# Mutations in a minibinder against a Varibaculum IrrE N-terminal-like domain

The site on this IrrE N-terminal-like domain-containing protein from Varibaculum poses a mixed chemical problem. Aliphatic and aromatic side chains lie among carboxylates and a histidine, and much of the surface is loop. A binder has to cover the nonpolar groups without leaving the charged ones short of water or a partner. All structures and binding outcomes described here are computed, and none has been measured.

Target sequence: MIYPDWWEESPPSLESLTAWCEKHQVDLFMDVEMPGDWQGIYIDDLRAIYINRRTPASWLVPVLAHETFHAVARHDGHQAAPVEARIDEAVAQEIIDPEEYRFWETQYGWSTGGIASALNLPRWTVEAYRRKLAQTHPVTL

Starting binder, 79 residues: KYISPNGVEISPEHLPKVKKLEKIIKGLKKISKALIKEFKKEKSSKNKEKLLYLILTAKYLQHLPSWKIEAKEEEDARN

Here is the predicted structure of the unmutated complex.
């Protein structure tokens, strides 16, 4: 998987991801009228990231971070589930502080929704974080 | 047994429906490519906005027929 160069630096911010887009000549459009419940999308033919106007401001960092993976890889459209899952895991690793996650897990247990609400993050970031944990500590199904 | 491009095993009884959906998705990809071409040529901001929405709609519909994503969407909606 190709990683954006911001991934190895510090935890991303809206400011740093916006600067990344400018540096890599990726157009960024916020508050876009989009169909359905998509949070954002990268369209390679337009070299542009579009963020759904209904995406909460507190989720802009993980959503934009996710789309930069598509931008650096020059992906055309939605990728297969394994590719999307690996991107989600990489974003979650940078967005979610392990100590803060463990604190909220102690409070909410296995509630993905509760932990995501406490972290003020999209559910898919917590789901991806938990998938990565399960890979290092396998559970019997 | 038929394995779809997404790695989902498809029973023989569902295969005709899956092939029809794959043909529809191919058509949607051609439509989105044509819309992007018109978007790049368009100079009116109002018309560009309409074309963008059509492009986004075509991209969204290309995603919808996935069996795995349908199951995940139902789970996400419940939470």
């Amino acid at each position: 998987m190709i990683y954006p160069d911001w991934w190895e630096e510090s935890p991303p911010s809206l400011e740093s991801l916006t600067a990344w887009c400018e540096k890599h000549q990726v157009d960024l459009f916020m508050d876009v009228e989009m169909p359905g419940d998509w949070q954002g999308i990268y369209i390679d033919d337009l070299r542009a990231i579009y963020i759904n106007r209904r995406t909460p401001a507190s989720w802009l960092v993980p959503v934009l971070a996710h789309e930069t993976f598509h931008a650096v890889a020059r992906h055309d459209g939605h990728q297969a589930a394994p590719v999307e899952a690996r991107i989600d895991e990489a974003v979650a690793q940078e967005i979610i502080d392990p100590e803060e996650y463990r604190f909220w897990e102690t409070q909410y247990g296995w509630s993905t929704g509760g932990i995501a609400s406490a972290l003020n993050l999209p559910r898919w970031t917590v789901e991806a974080y938990r998938r990565k944990l399960a890979q290092t500590h396998p559970v019997t199904l | 047994k038929y394995i779809s491009p997404n790695g989902v095993e498809i029973s023989p009884e569902h295969l005709p429906k899956v092939k029809k959906l794959e043909k529809i998705i191919k058509g949607l990809k051609k439509i989105s490519k044509a819309l992007i071409k018109e978007f790049k040529k368009e100079k009116s901001s109002k018309n560009k906005e309409k074309l963008l929405y059509l492009i986004l709609t075509a991209k969204y519909l290309q995603h919808l027929p996935s069996w795995k994503i349908e199951a995940k969407e139902e789970e996400d909606a419940r939470n």

The starting binder presents two helices. From helix 1, K33, I36, F39 and K40 meet target D45 and L46. From helix 2, L52 rests on target Y50, while Y53, L56, K59, Y60 and H63 together cover the target loop from E33 to W38 and reach I41, D76 and H78. All mutations are in the binder, and each mutant is compared with its parent, the best design up to that point.

## F to V at position 39, L to V at 56, K to Q at 59 and Y to E at 60

With these four mutations, the binder's predicted hold on the target loosens greatly. In the parent, F39 lies against target L46, L56 against M34 and P35, and Y60 against G36 and W38, while K59 touches W38 and I41 and pairs with D76. The mutant cannot be placed reliably, so its contacts are unknown. Smaller side chains and altered charges plausibly weaken several patches at once, and the starting design remains the parent.

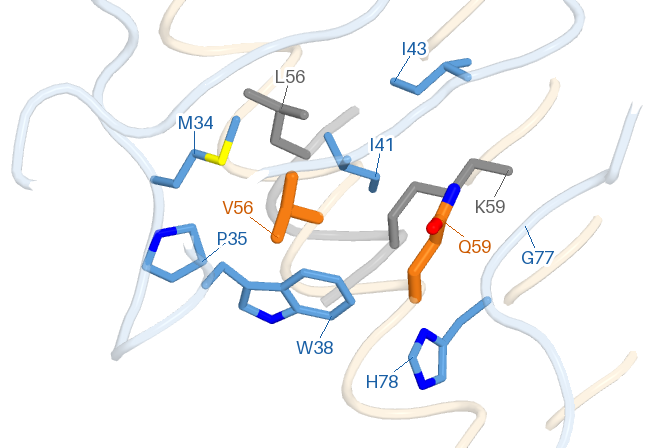
L to V at 56 and K to Q at 59 near target M34, P35, W38 and I41, with old side chains gray, new ones orange and target residues blue. Dashes in these pictures mark polar contacts in a single prediction; some don't hold up in repeat predictions, and the text doesn't count them.

## Y to S at position 60

One would expect the mutant with Y to S at position 60 to bind far more weakly than the parent. Tyrosine spreads its ring over target G36 and W38, whereas the serine mutant has no dependable binding geometry. Glycine leaves the loop backbone open to a flat ring, and serine is probably too small to cover either it or the tryptophan. Y60 stays.

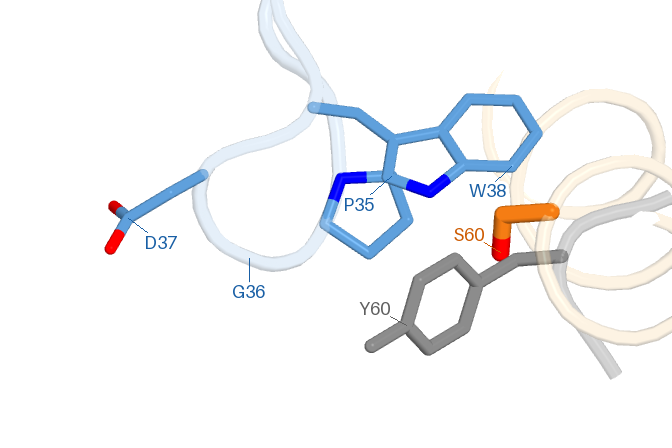
Y to S at 60 beside target P35, G36, D37 and W38.

## L to M at position 56

This mutant carries L to M at position 56. The predicted outcome is a loss of affinity. Methionine preserves leucine's contacts with target M34 and P35 and also reaches V32 and Y50, but binder I36 loses touch with target L46. The longer chain may disturb how helix 1 sits, so reaching more residues need not mean a better fit. Leucine is retained.

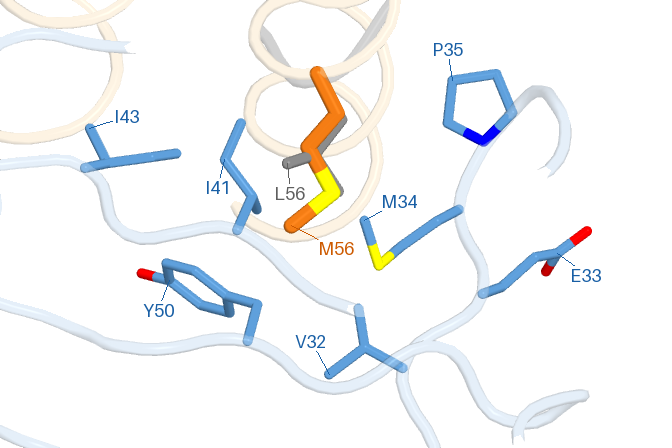
L to M at 56 among target V32, M34, P35 and Y50.

## I to L at position 36, K to R at 40, I to V at 55 and I to V at 69

Carrying these four mutations, the binder is predicted to bind much worse than the parent, and its position on the target becomes uncertain. In the parent, I36 sits against target D45 and L46, and K40 lies along L46 and hydrogen-bonds to the D45 backbone. I55 only grazes target I43, and I69 makes no lasting contact. Every substitution is conservative, which suggests that exact shape matters somewhere in the set, though the position responsible is unknown. None is kept.

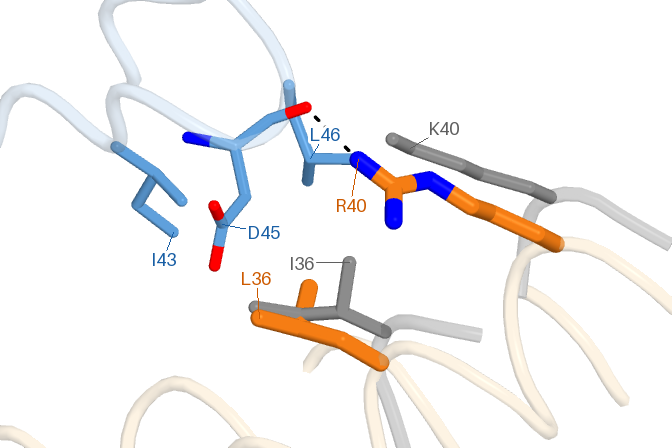
I to L at 36 and K to R at 40 near target I43, D45 and L46.

## K to Y at position 33, Y to R at 53, K to L at 59 and Y to L at 60

The modelled grip of this mutant loosens sharply, and no trustworthy complex emerges. The mutations remove the charges that pair K33 with target D45 and K59 with D76. They also remove the rings of Y53, which covers target E33, M34 and P35, and of Y60, which covers G36 and W38. Losing both tyrosines could leave the loop poorly covered, but the four effects cannot be separated. The parent stands.

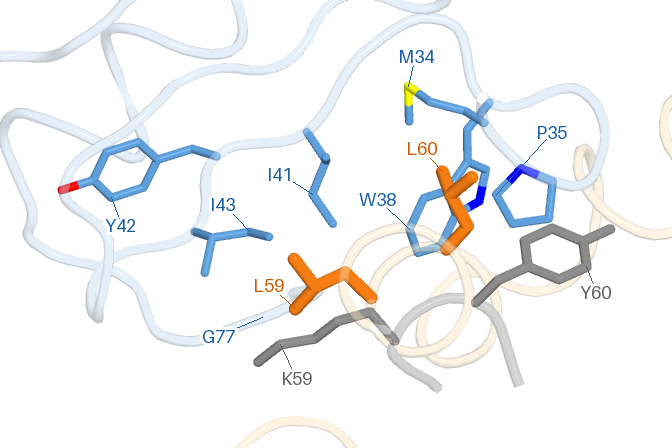
K to L at 59 and Y to L at 60, laid onto the parent's pose, near target M34, P35, W38 and I41.

## F to M at position 39, L to D at 56, K to L at 59 and H to Q at 63

This mutant shows far poorer predicted binding and no reliable placement. The parent's F39 meets target L46, K59 meets W38, I41 and D76, and H63 lies against W38 and H78, hydrogen-bonding to the latter. Aspartate at 56 is a likely liability, since it puts a charge where leucine covers nonpolar M34 and P35, but it is not tested alone. The set is discarded.

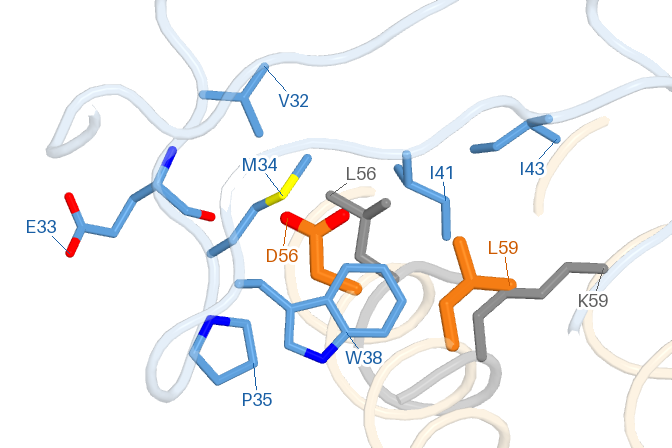
L to D at 56 and K to L at 59 near target M34, P35, W38 and I41.

## K to R at position 29, K to L at 59, S to G at 66 and E to D at 70

With these four mutations, the predicted hold on the target tightens. L59 gives up lysine's salt bridge to target D76, keeps W38 and I41, and adds I43. R29 now pairs with D76, where K29 had no steady partner, and binder Y60 gains contact with target P35. Positions 66 and 70 make no persistent contact before or after.

A plausible reading is a division of labour, with leucine covering the nonpolar patch and arginine satisfying the acid, although no mutation is isolated. L59 also occurs in the two preceding mutants, so its effect evidently depends on, or is outweighed by, the accompanying changes. This mutant becomes the parent.

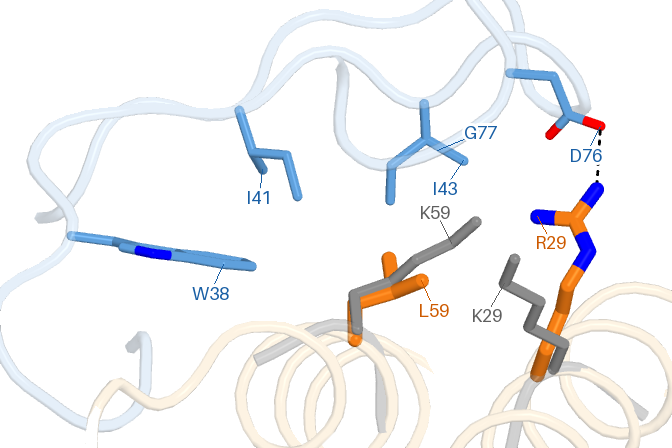
K to L at 59 and K to R at 29 near target W38, I41, I43 and D76.

## K to A at position 40, L to M at 52, L to I at 59 and H to E at 63

One would expect this mutant to bind much more weakly than the new parent. Alanine loses both the hydrogen bond from K40 to the target D45 backbone and the packing on L46. The other positions keep their partners: Y50 for M52, W38, I41 and I43 for I59, and W38 and H78 for E63. Truncating K40 is the most visible loss, though a carboxylate beside the tryptophan may also be costly. The mutations are dropped.

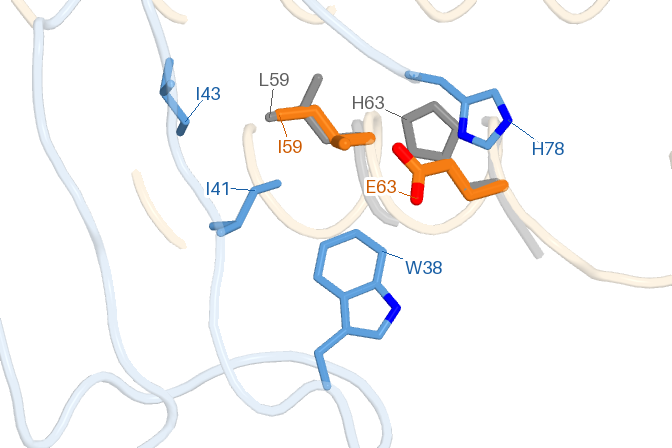
L to I at 59 and H to E at 63 beside target W38, I41, I43 and H78.

## L to I at position 52

Here the mutation is L to I at position 52, and the computed outcome is a loss of affinity. Both isomers contact target Y50, but with isoleucine the binder shifts on the target. Branching next to the backbone probably changes how the helix settles against the ring. L52 stays.

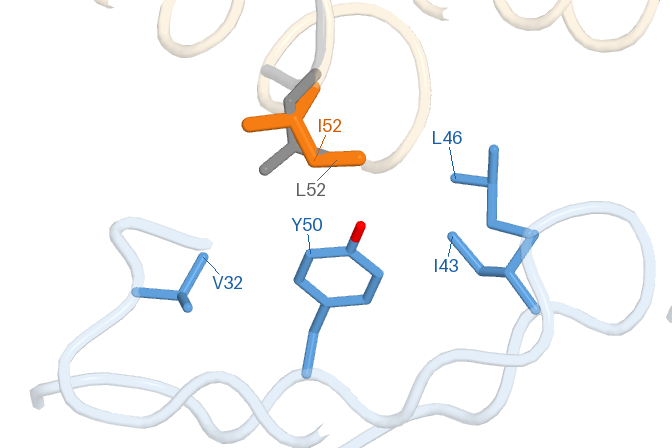
L to I at 52 near target V32, I43, L46 and Y50.

## P to L at position 65

Carrying P to L at position 65, the binder is predicted to bind better than the parent. Neither residue touches the target steadily. Elsewhere, binder K33 gains packing on target D45, and binder H63 and D70 form hydrogen bonds to target H78. Proline lacks the amide hydrogen that a regular helix uses, so leucine may act indirectly by letting helix 2 adopt a more suitable shape. The mutation is carried forward.

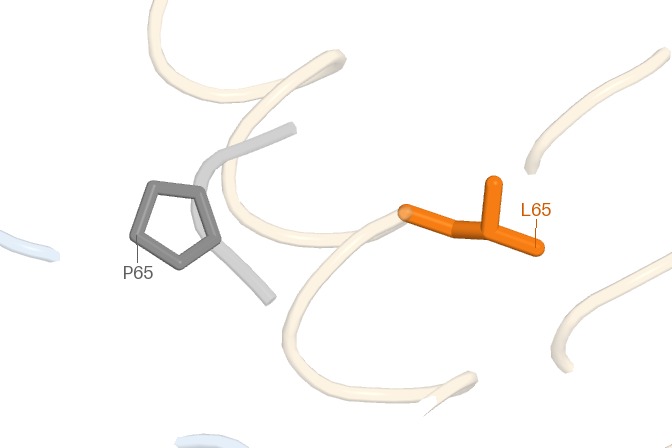
P to L at 65, with the old binder laid onto the new pose and no target residue near enough to draw.

## G to H at position 66

The predicted grip of the mutant with G to H at position 66 tightens. Glycine scarcely reaches target H78, whereas histidine packs against it, and binder N6 gains a hydrogen bond to the target A81 backbone. The three interactions acquired with L65 disappear, so the gain does not seem to need them. The new ring contact may account for it, perhaps helped by replacing a flexible glycine within a helix. H66 joins the parent.

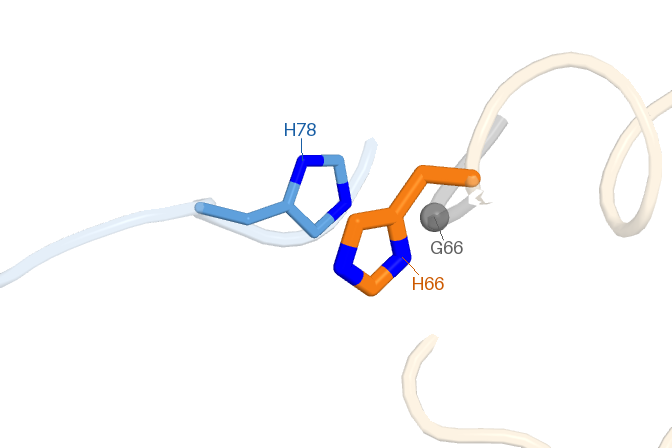
G to H at 66 beside target H78.

## W to R at position 67

The mutant with W to R at position 67 shows essentially unchanged predicted binding. Neither side chain engages the target consistently, which probably explains why so different a residue is tolerated. The parent keeps W67.

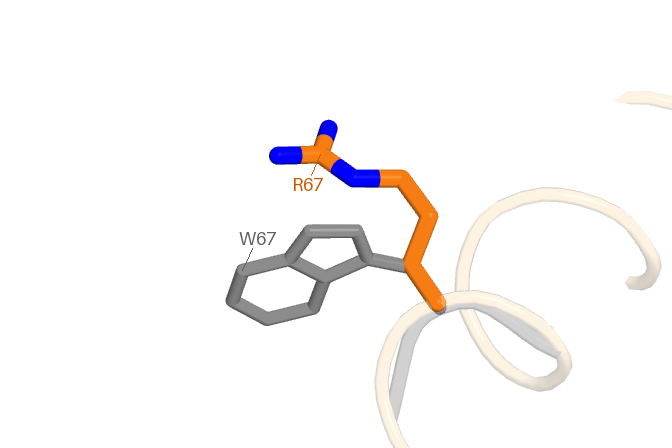
W to R at 67, with no target residue near enough to draw.

## N to A at position 6, L to N at 52, L to V at 56 and T to W at 57

With these four mutations, the computed hold on the target loosens greatly. A6 loses asparagine's hydrogen bond to the target A81 backbone and its contact with P82. N52 stays on target Y50 and adds a hydrogen bond, V56 keeps M34 but trades P35 for Y50, and W57 packs on P35, which threonine only brushes. Meanwhile binder Y53 loses M34 and P35, and Y60 loses G36. The bulky tryptophan or the shorter valine may unseat the tyrosines from the loop. None of the four is adopted.

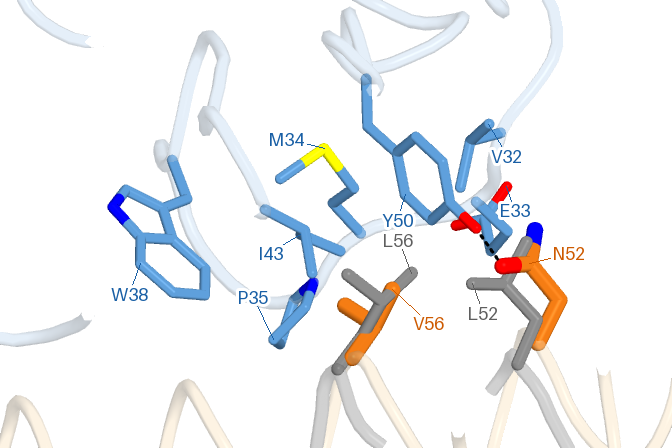
L to V at 56 and L to N at 52 near target M34, P35 and Y50.

## K to F at position 72

One would expect the mutant with K to F at position 72 to bind about as tightly as the parent. Neither lysine nor phenylalanine finds a stable partner on the target, so the added nonpolar surface appears to go unused. K72 remains.

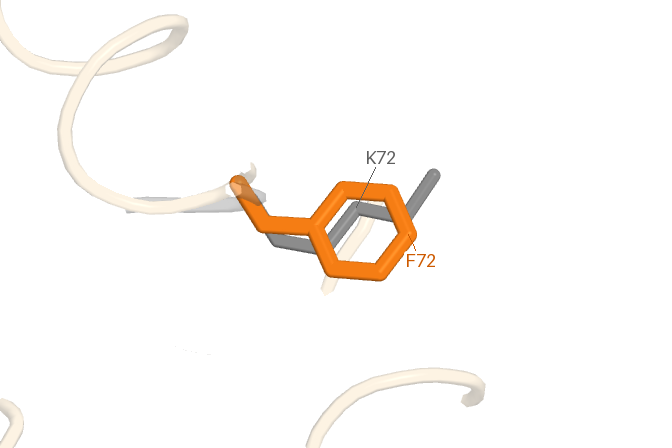
K to F at 72, with no target residue within drawing range.

## K to S at position 1

For K to S at position 1, the predicted outcome is no appreciable change in affinity. This terminal loop position has no lasting target contact with either residue, and its charge seems unimportant. The parent is retained.

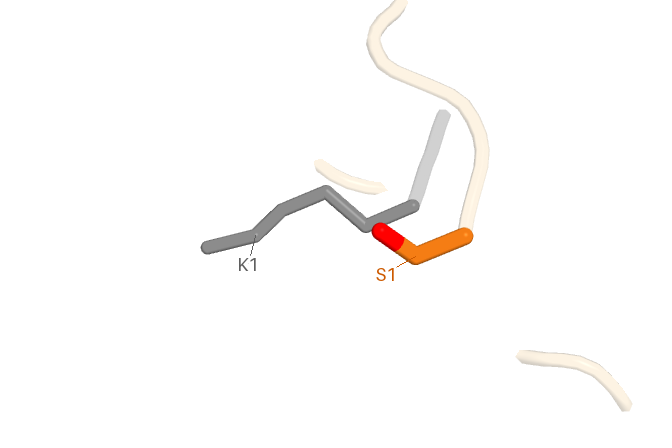
K to S at 1, with no target residue close enough to show.

## K to R at position 48

Carrying K to R at position 48, the binder is predicted to bind much like the parent. The charge is conserved, and neither side chain makes a regular contact with the target. Lysine stays.

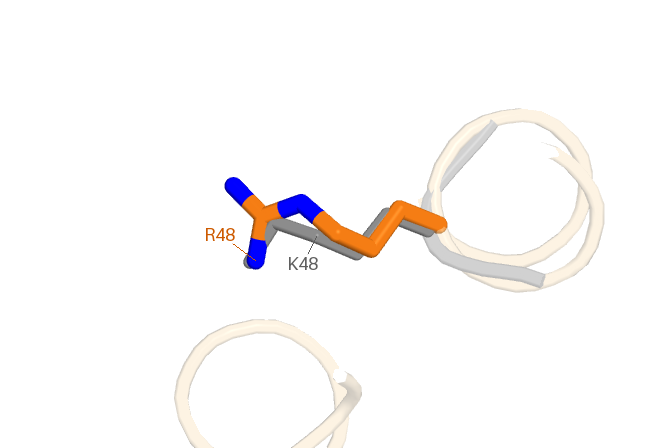
K to R at 48, with no target residue near enough to draw.

## K to E at position 17

The modelled grip of the mutant with K to E at position 17 neither tightens nor loosens appreciably. This helix 1 position has no steady target contact with either charge. The hydrogen bond from binder N6 to target A81 disappears, which suggests that it contributes little. The mutation is not taken up.

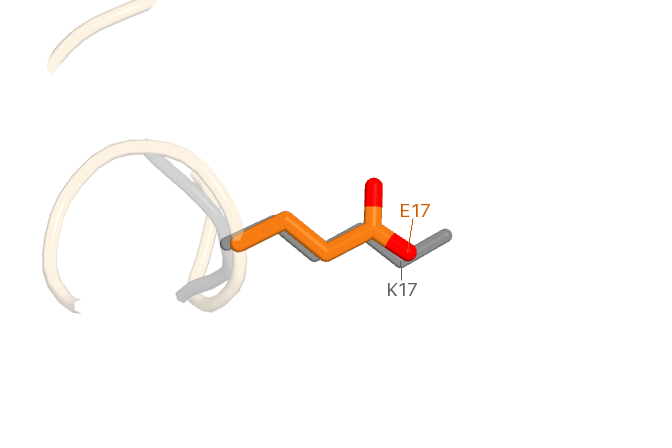
K to E at 17, with no target residue within drawing range.

## R to K at position 29, F to L at 39, L to F at 52 and L to M at 56

This mutant shows poorer predicted binding. K29 keeps arginine's salt bridge and backbone hydrogen bond to target D76, and L39 still meets L46. F52 adds V32 to its contact with Y50, M56 adds W38 to M34 and P35, and binder N6 gains packing on A81. However, binder K40 loses L46, and Y53 loses E33 and M34. As with methionine alone at 56, larger side chains may extend their own reach at their neighbours' expense. The parent is unchanged.

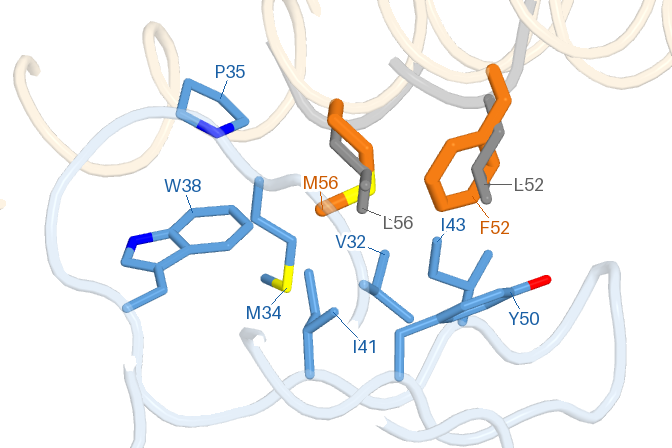
L to M at 56 and L to F at 52 among target V32, M34, P35, W38 and Y50.

## N to F at position 6, R to M at 29, K to N at 33 and F to Y at 39

With these four mutations, the predicted hold on the target loosens. F6 lies against target A80 and P82 but lacks asparagine's hydrogen bond to A81, and Y39 maintains the contact with L46. M29 loses arginine's bonds to D76, while N33 only grazes D45, where the parent's K33 forms salt bridges with both D45 and D76. Leaving these acids unpaired is the likeliest cost, though it is not isolated. The set is not kept.

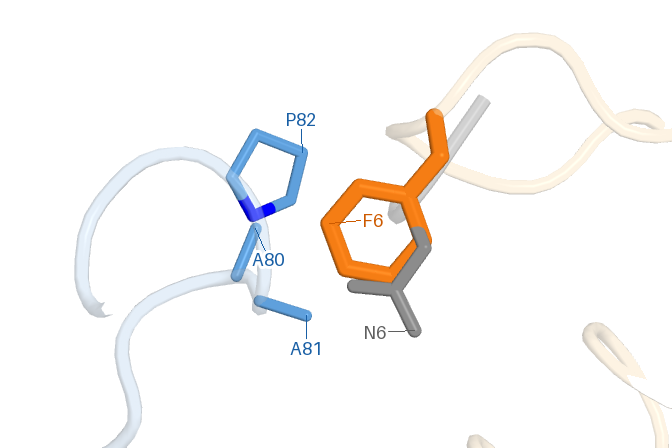
N to F at 6 beside target A80, A81 and P82.

## The resulting design

The best design is the parent established by G to H at position 66. It differs from the start by K to R at 29, K to L at 59, P to L at 65, S to H at 66 (by way of glycine) and E to D at 70. Its predicted binding is far better than that of the start, and its interface is modelled with confidence.

Final sequence: KYISPNGVEISPEHLPKVKKLEKIIKGLRKISKALIKEFKKEKSSKNKEKLLYLILTALYLQHLLHWKIDAKEEEDARN

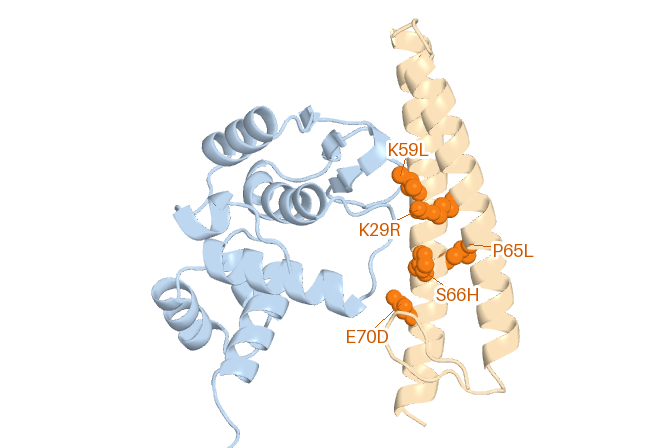
The whole final complex, with the target pale blue, the binder pale orange and side chains that differ from the start as orange spheres.

## What the target asks of a binder

The predictions favor a closely fitted nonpolar face on helix 2. Binder L52 meets target Y50, L56 covers M34 and P35, and L59 spans W38, I41 and I43. The rings of Y53 and Y60 cover the target loop, with H63 against W38 and H66 against H78. Single mutations support leucine at 52 and 56, tyrosine at 60, histidine over glycine at 66, and leucine over proline at 65, which lies outside the interface.

On helix 1, the predictions favor positive side chains at 29 and 33 for target D76 and D45, with I36, F39 and K40 gathered around L46 and K40 reaching the D45 backbone. These preferences, like that for L59, rest on combined mutations and are less certain. The substitutions tested at positions 1, 17, 48, 67 and 72 make little predicted difference.

The models argue against shrinking Y60, reshaping the leucines at 52 and 56 even conservatively, and, more tentatively, removing the charges that face the two aspartates. A new contact appears to be of little value when it unseats the residues that already fit.